# Antibody Fv variants against a bacterial thioredoxin-like protein

The target was a bacterial thioredoxin-like fold domain-containing protein.

Target sequence: MSKKVQLLVSQWCPTCPQAEQVWQRIAEETDAELEILDVAQRPGRDIIARLMIRSVPATVIDDRLTFVGVPDPKEALAAVQTADAHPQTA

Starting Fv, with the heavy chain (HC) and light chain (LC) each numbered sequentially: VH: EVQLVQSGAEVKKPGASVKVSCKASGYTFTDYIMHWVRQAPGQGLEWIGGIIVAIGYTFYRRKFQGRVTMTADTSTSTVYMELSSLRSEDTAVYYCARMEAILGPYLDYWGQGTLVTVSS VL: DVQVTQSPSSLSASVGDRVTITCRSSQSITSPYVKIQASWYLHKPGKAPQLLIYENSERASGVPDRFSGSGSGTDFTLTISSLQPEDFATYYCQQNYKHTLTFGQGTKVEIK

Modelled complex:
């Protein structure tokens, strides 16, 4: 199963473009499904409130806050390659 | 309770600089952006710029670029705005106002204002 | 540069009147995920501005329910349903775009 990656960003966030670049590259190299969400808009605002996220950029993978800040590319790649709790199908 | 307490009134000559302080209390300083807004006599509110206090990143309205510098001291929860090369048109009340960094874009608490008078 | 235009620039009204102030942005929305949001402030001489409405229609804490906001896109409205003597003030809308806050020119409300 491909991972759903939601990158939360803000118009007031100077490091958010760098996080976008990291995740855009990973989405090109993997089957990860990337969504870039502005936290001032829905559904990004709902995710921020629900997960009590207090800083951007932030990365939510499969509904779990996984990174805060600009992630290291190797760690980000590893996070989308982690197997699900269920067996993957080919 | 949230408080933003600004430094006192200043009188300056044209060509001088002024540095206004804004001391914050009652909230987590680094969760917010501090903005500066001024009002000249008989004029509306005019946004000057802001600073992300946690990292010191600044953004200025183009009109003020090159004349304004904003800094933050997280150890004292204080933001400073310095305006250089003062002109008579810079006579105004200067306000600091905070914006939540995540959920903005509105200014929920304002300082009491600092009158800066530029006269020969 | 974004321009924010309020209408009217001034008005006179009686206690109990319904007052409507509009706010229009020169900036079009270019993305389905980024929308302009309006905030409204009340400003009296000698006092700091006071937030009334944020996120188009949300009242700030302690703001009476006679104040309401509406609108979307580039057009926003502040309504005072029954004007009170303490509502004599100048009202400002504020919008944002690309790290910039922009205030309208203000609307002075005079009680007659």
């Amino acid at each position: 199963m491909s991972k759903k990656v939601q990158l939360l960003v803000s118009q007031w966030c100077p490091t958010c473009p760098q996080a976008e670049q990291v995740w855009q590259r990973i989405a090109e190299e993997t089957d990860a499904e990337l969504e870039i969400l502005d936290v001032a808009q829905r559904p990004g605002r709902d995710i921020i409130a629900r997960l009590m996220i207090r800083s951007v950029p932030a990365t939510v993978i499969d509904d779990r806050l996984t990174f805060v800040g600009v992630p290291d590319p190797k760690e980000a790649l590893a996070a989308v390659q982690t197997a699900d709790a269920h067996p993957q199908t080919a | 309770e949230v408080q933003l307490v600004q430094s006192g009134a200043e009188v300056k000559k044209p060509g001088a600089s002024v540095k206004v302080s804004c001391k914050a209390s009652g909230y987590t300083f680094t969760d917010y952006i501090m903005h500066w807004v001024r009002q000249a006599p008989g004029q509306g509110l005019e946004w000057i710029g802001g600073i992300i206090v946690a990292i010191g990143y600044t953004f200025y309205r183009r009109k003020f670029q090159g004349r304004v510098t904003m800094t933050a001291d997280t150890s004292t929860s204080t933001v400073y705005m310095e305006l250089s090369s003062l002109r008579s048109e810079d006579t105004a009340v200067y306000y600091c106002a905070r914006m939540e960094a995540i959920l903005g874009p509105y200014l929920d608490y304002w300082g009491q204002g600092t009158l800066v008078t530029v006269s020969s | 540069d974004v321009q924010v235009t309020q209408s009217p620039s001034s008005l006179s009204a009686s206690v109990g009147d319904r007052v409507t102030i509009t706010c229009r942005s020169s900036q079009s929305i270019t993305s389905p995920y980024v929308k302009i949001q309006a905030s409204w402030y009340l400003h009296k001489p000698g006092k700091a501005p006071q937030l009334l409405i944020y996120e188009n229609s949300e009242r700030a804490s302690g703001v009476p329910d006679r104040f309401s906001g509406s609108g979307s896109g580039t057009d926003f409205t502040l309504t005072i349903s029954s004007l009170q003597p303490e509502d004599f003030a100048t009202y400002y809308c504020q919008q944002n775009y690309k790290h910039t806050l922009t205030f309208g020119q203000g609307t002075k409300v005079e009680i007659k």

All structures and binding effects described here were predicted by computation, and none was measured.

## 1. LC V34E and LC E55D

The first mutant combined LC V34E in CDR-L1 with LC E55D in CDR-L2 and was inferior by the score. One replacement put a charge in place of a hydrophobic group, and the other shortened an acidic side chain. Neither the starting Fv nor the mutant could be placed reliably on the target, so contacts offered no explanation. The starting Fv remained the parent sequence, the best so far and the basis for the next mutant.

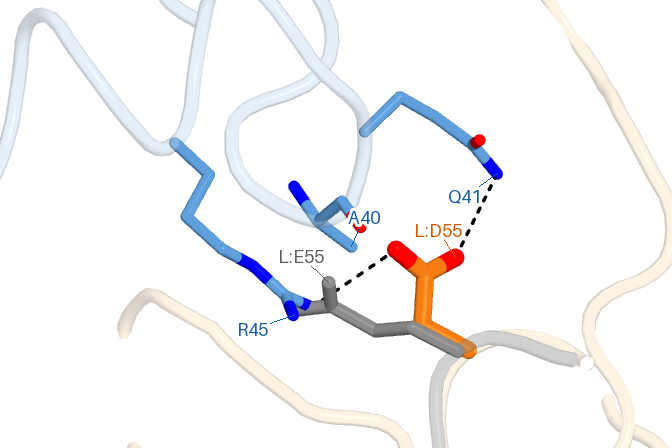
LC E55D near target A40, Q41 and R45, with the old binder laid onto the new pose; the old side chain is gray, the new one orange and the target residues blue. Each close-up shows one of several predicted models, with close polar atoms joined by dashes; the text follows the consensus of the predictions, so the two can differ.

## 2. LC N96L

The calculation disfavored LC N96L in CDR-L3. A polar amide gave way to a larger hydrophobic group, but the binding geometry was uncertain both before and after, leaving the cause unknown. The replacement was dropped.

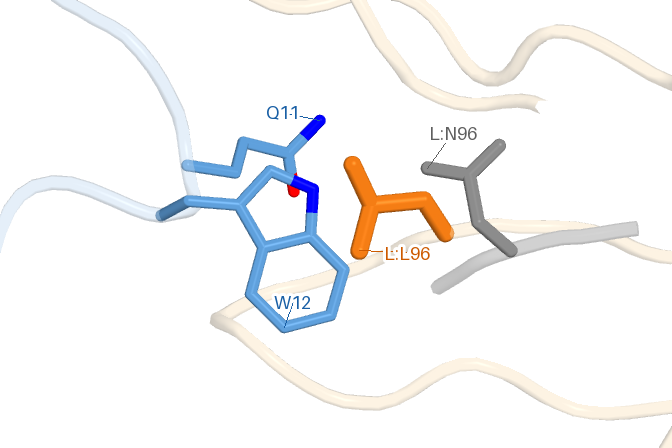
LC N96L beside target Q11 and W12.

## 3. LC T100F

LC T100F, also in CDR-L3, was predicted to be tolerated, with little change either way. With the aromatic ring, as with the small hydroxyl-bearing threonine, the Fv had no dependable position on the target. The parent sequence kept threonine.

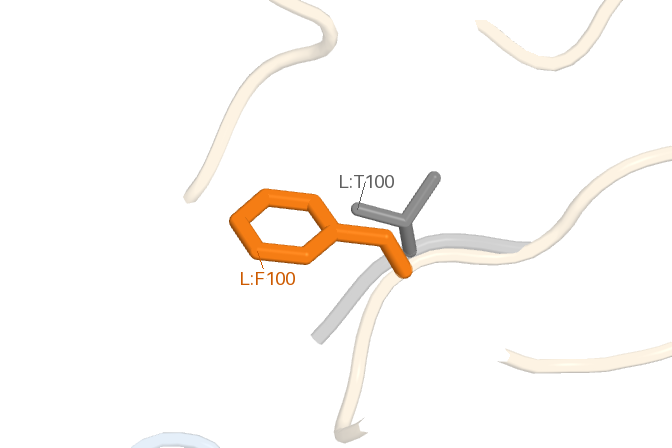
LC T100F, with the old binder laid onto the new pose and no target residue close enough to be drawn.

## 4. LC N96V

With LC N96V in CDR-L3, the modelled interaction got stronger. The complex could now be modelled with confidence, and the valine lay against W12 in a target loop. Hydrophobicity alone was an unlikely explanation, since leucine had been disfavored here. The compact, β-branched shape of valine probably suited the space beside the indole ring. This mutant became the parent sequence.

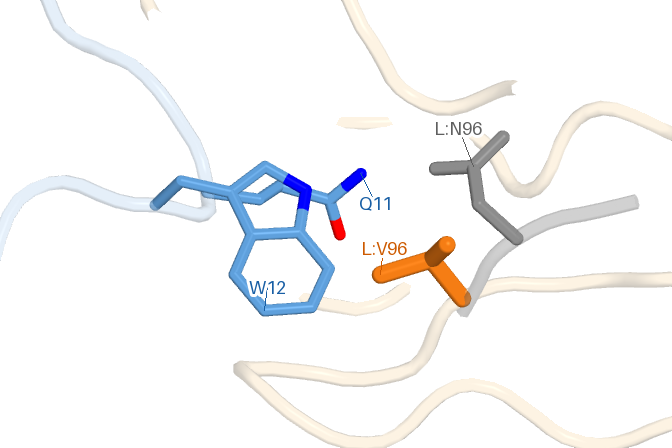
LC N96V beside target Q11 and W12.

## 5. LC V34I

LC V34I in CDR-L1 was predicted to be damaging. The valine had rested against target Q11 and D38, whereas the isoleucine mutant had no reliable binding geometry. The two side chains differ by only a methylene group, which suggested that there was little spare room at this site. Valine was retained.

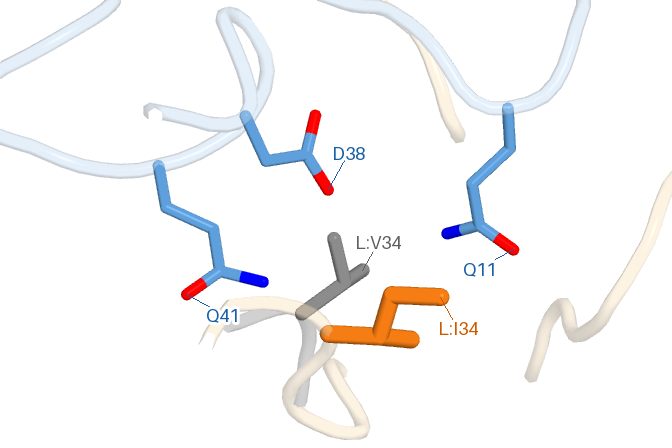
LC V34I with target Q11, D38 and Q41.

## 6. LC Y97R

The CDR-L3 mutant LC Y97R was inferior by the score and was set aside. The tyrosine had only grazed target Q11, yet with arginine the placement of the whole Fv became uncertain. So slight a contact hardly explained the result; the ring may instead have helped to shape the binder's own loop.

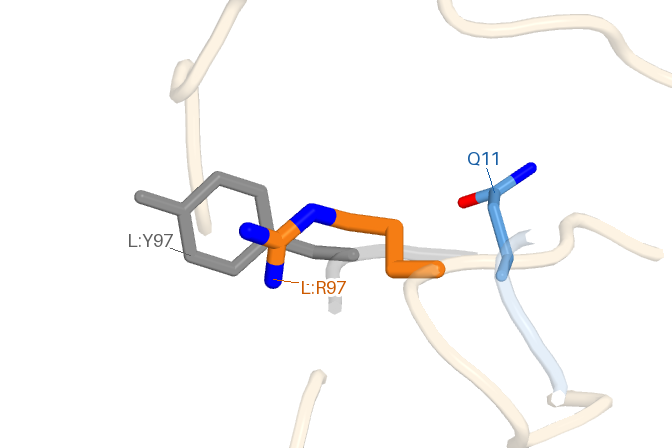
LC Y97R near target Q11.

## 7. HC P105L

The calculation favored HC P105L in CDR-H3. Proline had made only glancing contact with target W12 and A40, while leucine packed against A40. Elsewhere, HC W47 gained contact with target W12, and HC L103 took over from HC I102 against target V39. A salt bridge from HC D31 to target R54 and a hydrogen bond from LC T30 to target Q11 were lost.

A longer side chain and a freer backbone plausibly improved nonpolar packing enough to outweigh these polar losses. The replacement was carried forward.

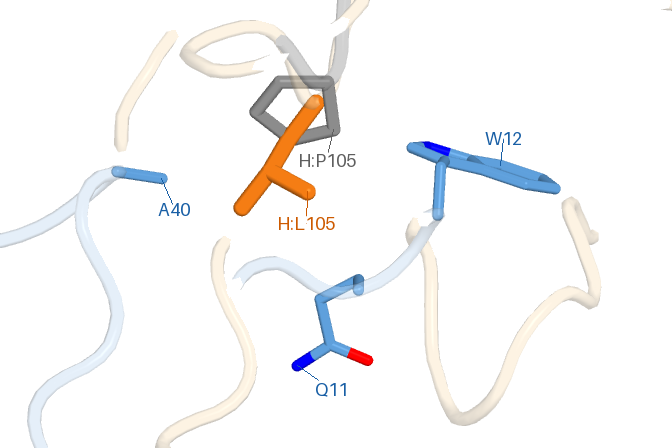
HC P105L with target Q11, W12 and A40.

## 8. HC L105M

HC L105M left the modelled interaction about as strong as before. Methionine preserved the contact with target A40 and also reached Q11, without evident benefit. This CDR-H3 position appeared to accept either of two similarly sized hydrophobic side chains. Leucine stayed in the parent sequence.

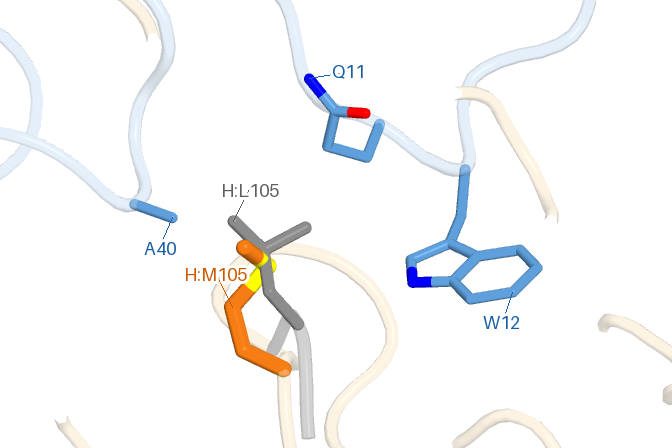
HC L105M with target Q11, W12 and A40.

## 9. HC I102Q

The modelled interaction got weaker with HC I102Q in CDR-H3. Isoleucine had packed against target R54 and S55, but glutamine merely brushed S10 and V39. Even polar residues offer carbon surfaces for packing, and an amide, which is costly to remove from water, was probably a poorer partner for them. The replacement was not kept.

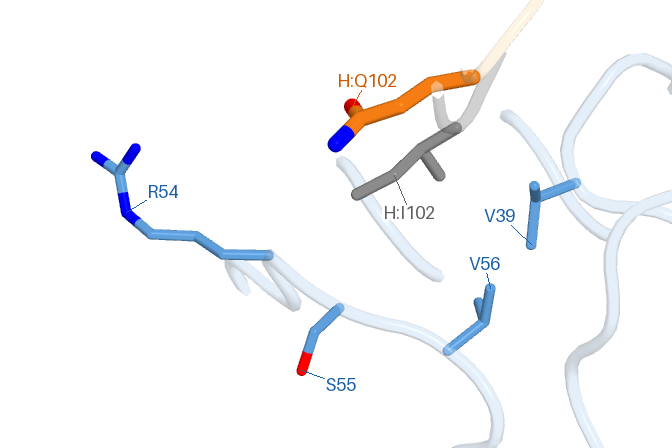
HC I102Q with target V39, R54, S55 and V56.

## 10. LC S31K

LC S31K in CDR-L1 was predicted to be advantageous. Serine had made no consistent contact with the target, whereas the longer lysine just reached E20 on a target helix. Opposite charges attract without close packing, which could account for a gain from such a marginal contact. Lysine entered the parent sequence.

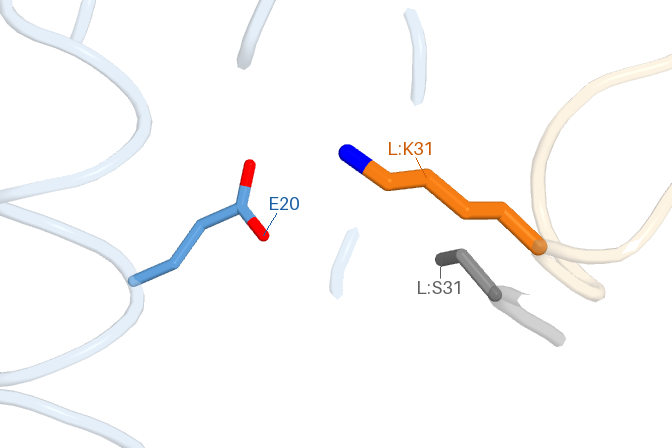
LC S31K near target E20.

## 11. HC I102L and HC L103I

The double mutant HC I102L and HC L103I, in CDR-H3, was superior by the score. HC L102 kept the contacts with target R54 and S55 and added I48 and V56, while HC residue 103 lay against target V39 both before and after. Leucine and isoleucine are isomers, so the gain probably came from a better match of shapes. The new contacts pointed to HC L102, but neither replacement was tested alone. Both were carried forward.

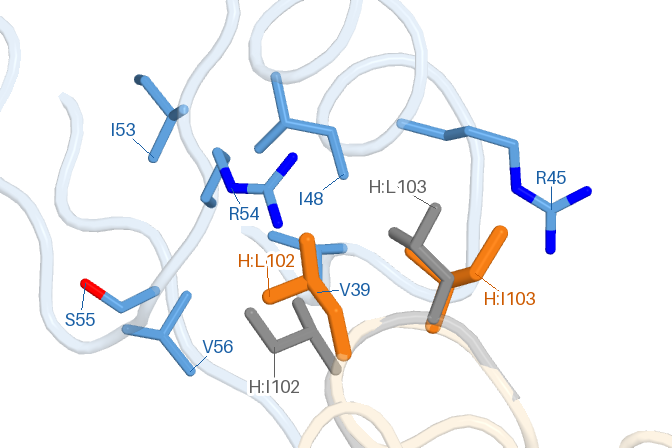
HC I102L and HC L103I among target V39, R45, I48 and I53 to V56.

## 12. HC Y57M and HC L102Q

Together, HC Y57M in CDR-H2 and HC L102Q in CDR-H3 were predicted to be severely damaging. Methionine still met target P14, as tyrosine had, but glutamine kept only target S55 and gave up I48, R54 and V56. HC I52 also lost its packing with target P14, and LC K35 its packing with target Q41.

The shrunken contact at HC position 102 echoed mutant 9, although the share of each replacement could not be separated. The parent sequence was unchanged.

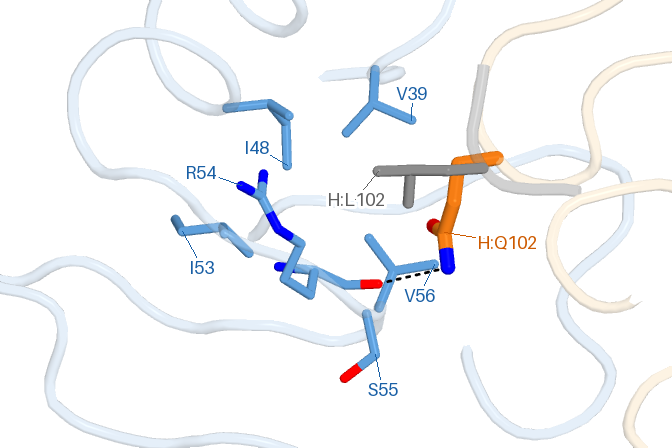
HC L102Q among target V39, I48 and I53 to V56.

## 13. LC V96L

LC V96L in CDR-L3 was disfavored by the calculation. Leucine still touched target W12 but lost both the packing and the backbone hydrogen bond that valine had made with Q11. LC Q37 also lost its hydrogen bond to the backbone of target A40. A new backbone hydrogen bond from HC G104 to target W12 and packing of LC V34 against target Q11 evidently did not compensate. Taken with mutant 2, this suggested that leucine was too bulky here, and valine was kept.

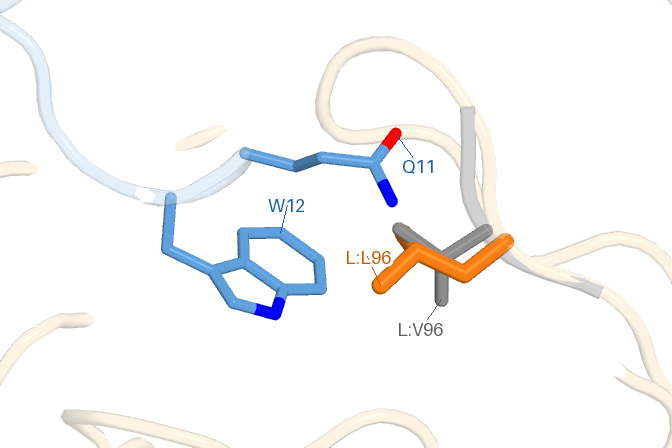
LC V96L beside target Q11 and W12.

## 14. LC K98I

LC K98I in CDR-L3 strengthened the modelled interaction and joined the parent sequence. Lysine and isoleucine both made a backbone hydrogen bond to target Q11, so the contact changes lay elsewhere. HC L105 gained packing with target Q11, and LC Y33 with target E20, while LC V96 and LC H99 each lost a hydrogen bond to Q11. The β-branched residue may have adjusted how the loop sat, but its own contacts did not explain the gain.

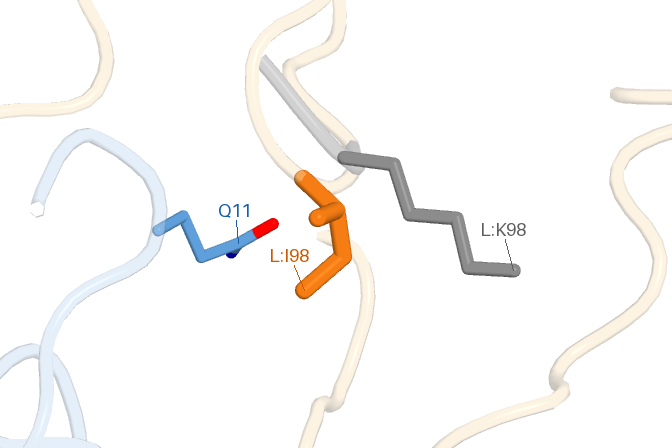
LC K98I near target Q11.

## 15. LC E55R

The charge reversal LC E55R in CDR-L2 was predicted to be tolerated, with no clear gain or loss. Glutamate had formed a salt bridge with R45 on a target helix. Arginine brought a like charge close to R45 but also packed against it, as HC I103 now did too. The added packing may have offset the poorer electrostatics, or the salt bridge may have contributed little. Glutamate was retained.

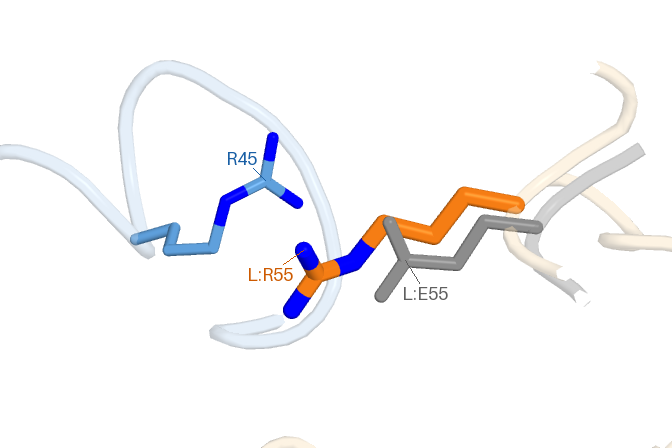
LC E55R beside target R45.

## 16. LC T100Q

By the score, LC T100Q in CDR-L3 was about level with the parent sequence and was not adopted. Threonine and glutamine both only skimmed target W12. Together with the neutral result for phenylalanine, this suggested that the side chain mattered little to the interface.

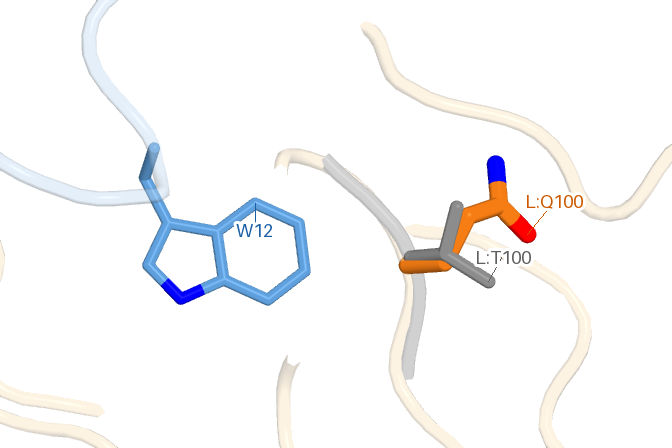
LC T100Q near target W12.

## The final design and what the target favored

The best design was mutant 14, which was far superior to the starting Fv by the score. It carried HC I102L, L103I and P105L, together with LC S31K, N96V and K98I.

Final sequence: VH: EVQLVQSGAEVKKPGASVKVSCKASGYTFTDYIMHWVRQAPGQGLEWIGGIIVAIGYTFYRRKFQGRVTMTADTSTSTVYMELSSLRSEDTAVYYCARMEALIGLYLDYWGQGTLVTVSS VL: DVQVTQSPSSLSASVGDRVTITCRSSQSITKPYVKIQASWYLHKPGKAPQLLIYENSERASGVPDRFSGSGSGTDFTLTISSLQPEDFATYYCQQVYIHTLTFGQGTKVEIK

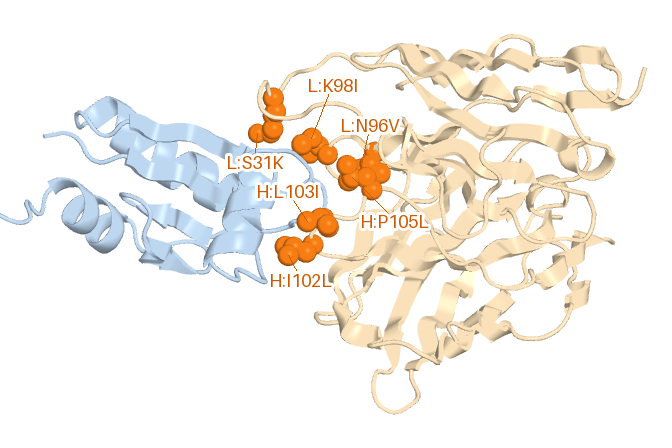
The whole final complex, with the target pale blue, the binder pale orange and the side chains that differ from the start as orange spheres.

The predictions favored a largely hydrophobic and aromatic enclosure for target W12, formed by HC I33, H35, W47, F59 and M99 with LC V96, H99 and L101. Beside it, HC I52 and Y57 covered target P14, and the backbones of LC I98 and H99 hydrogen-bonded to target Q11. Compact valine was preferred at LC 96, and isoleucine over lysine at LC 98.

In CDR-H3, the calculation favored nonpolar side chains of suitable shape: HC L102 against target V39, I48 and R54 to V56, HC I103 against V39, and leucine or methionine at HC 105 against Q11 and A40. CDR-L1 supplied polar contacts. The preferred lysine at LC 31 formed a salt bridge with target E20 in the final model, and LC Y33, K35 and Q37 hydrogen-bonded to target E20, Q41 and A40, respectively.

The predictions argued against glutamine at HC 102, leucine at LC 96, isoleucine at LC 34 and arginine at LC 97, while allowing variation at LC 100 and arginine at LC 55. Overall, they favored closely fitted nonpolar side chains over bulk alone, supported by a positive charge facing target E20.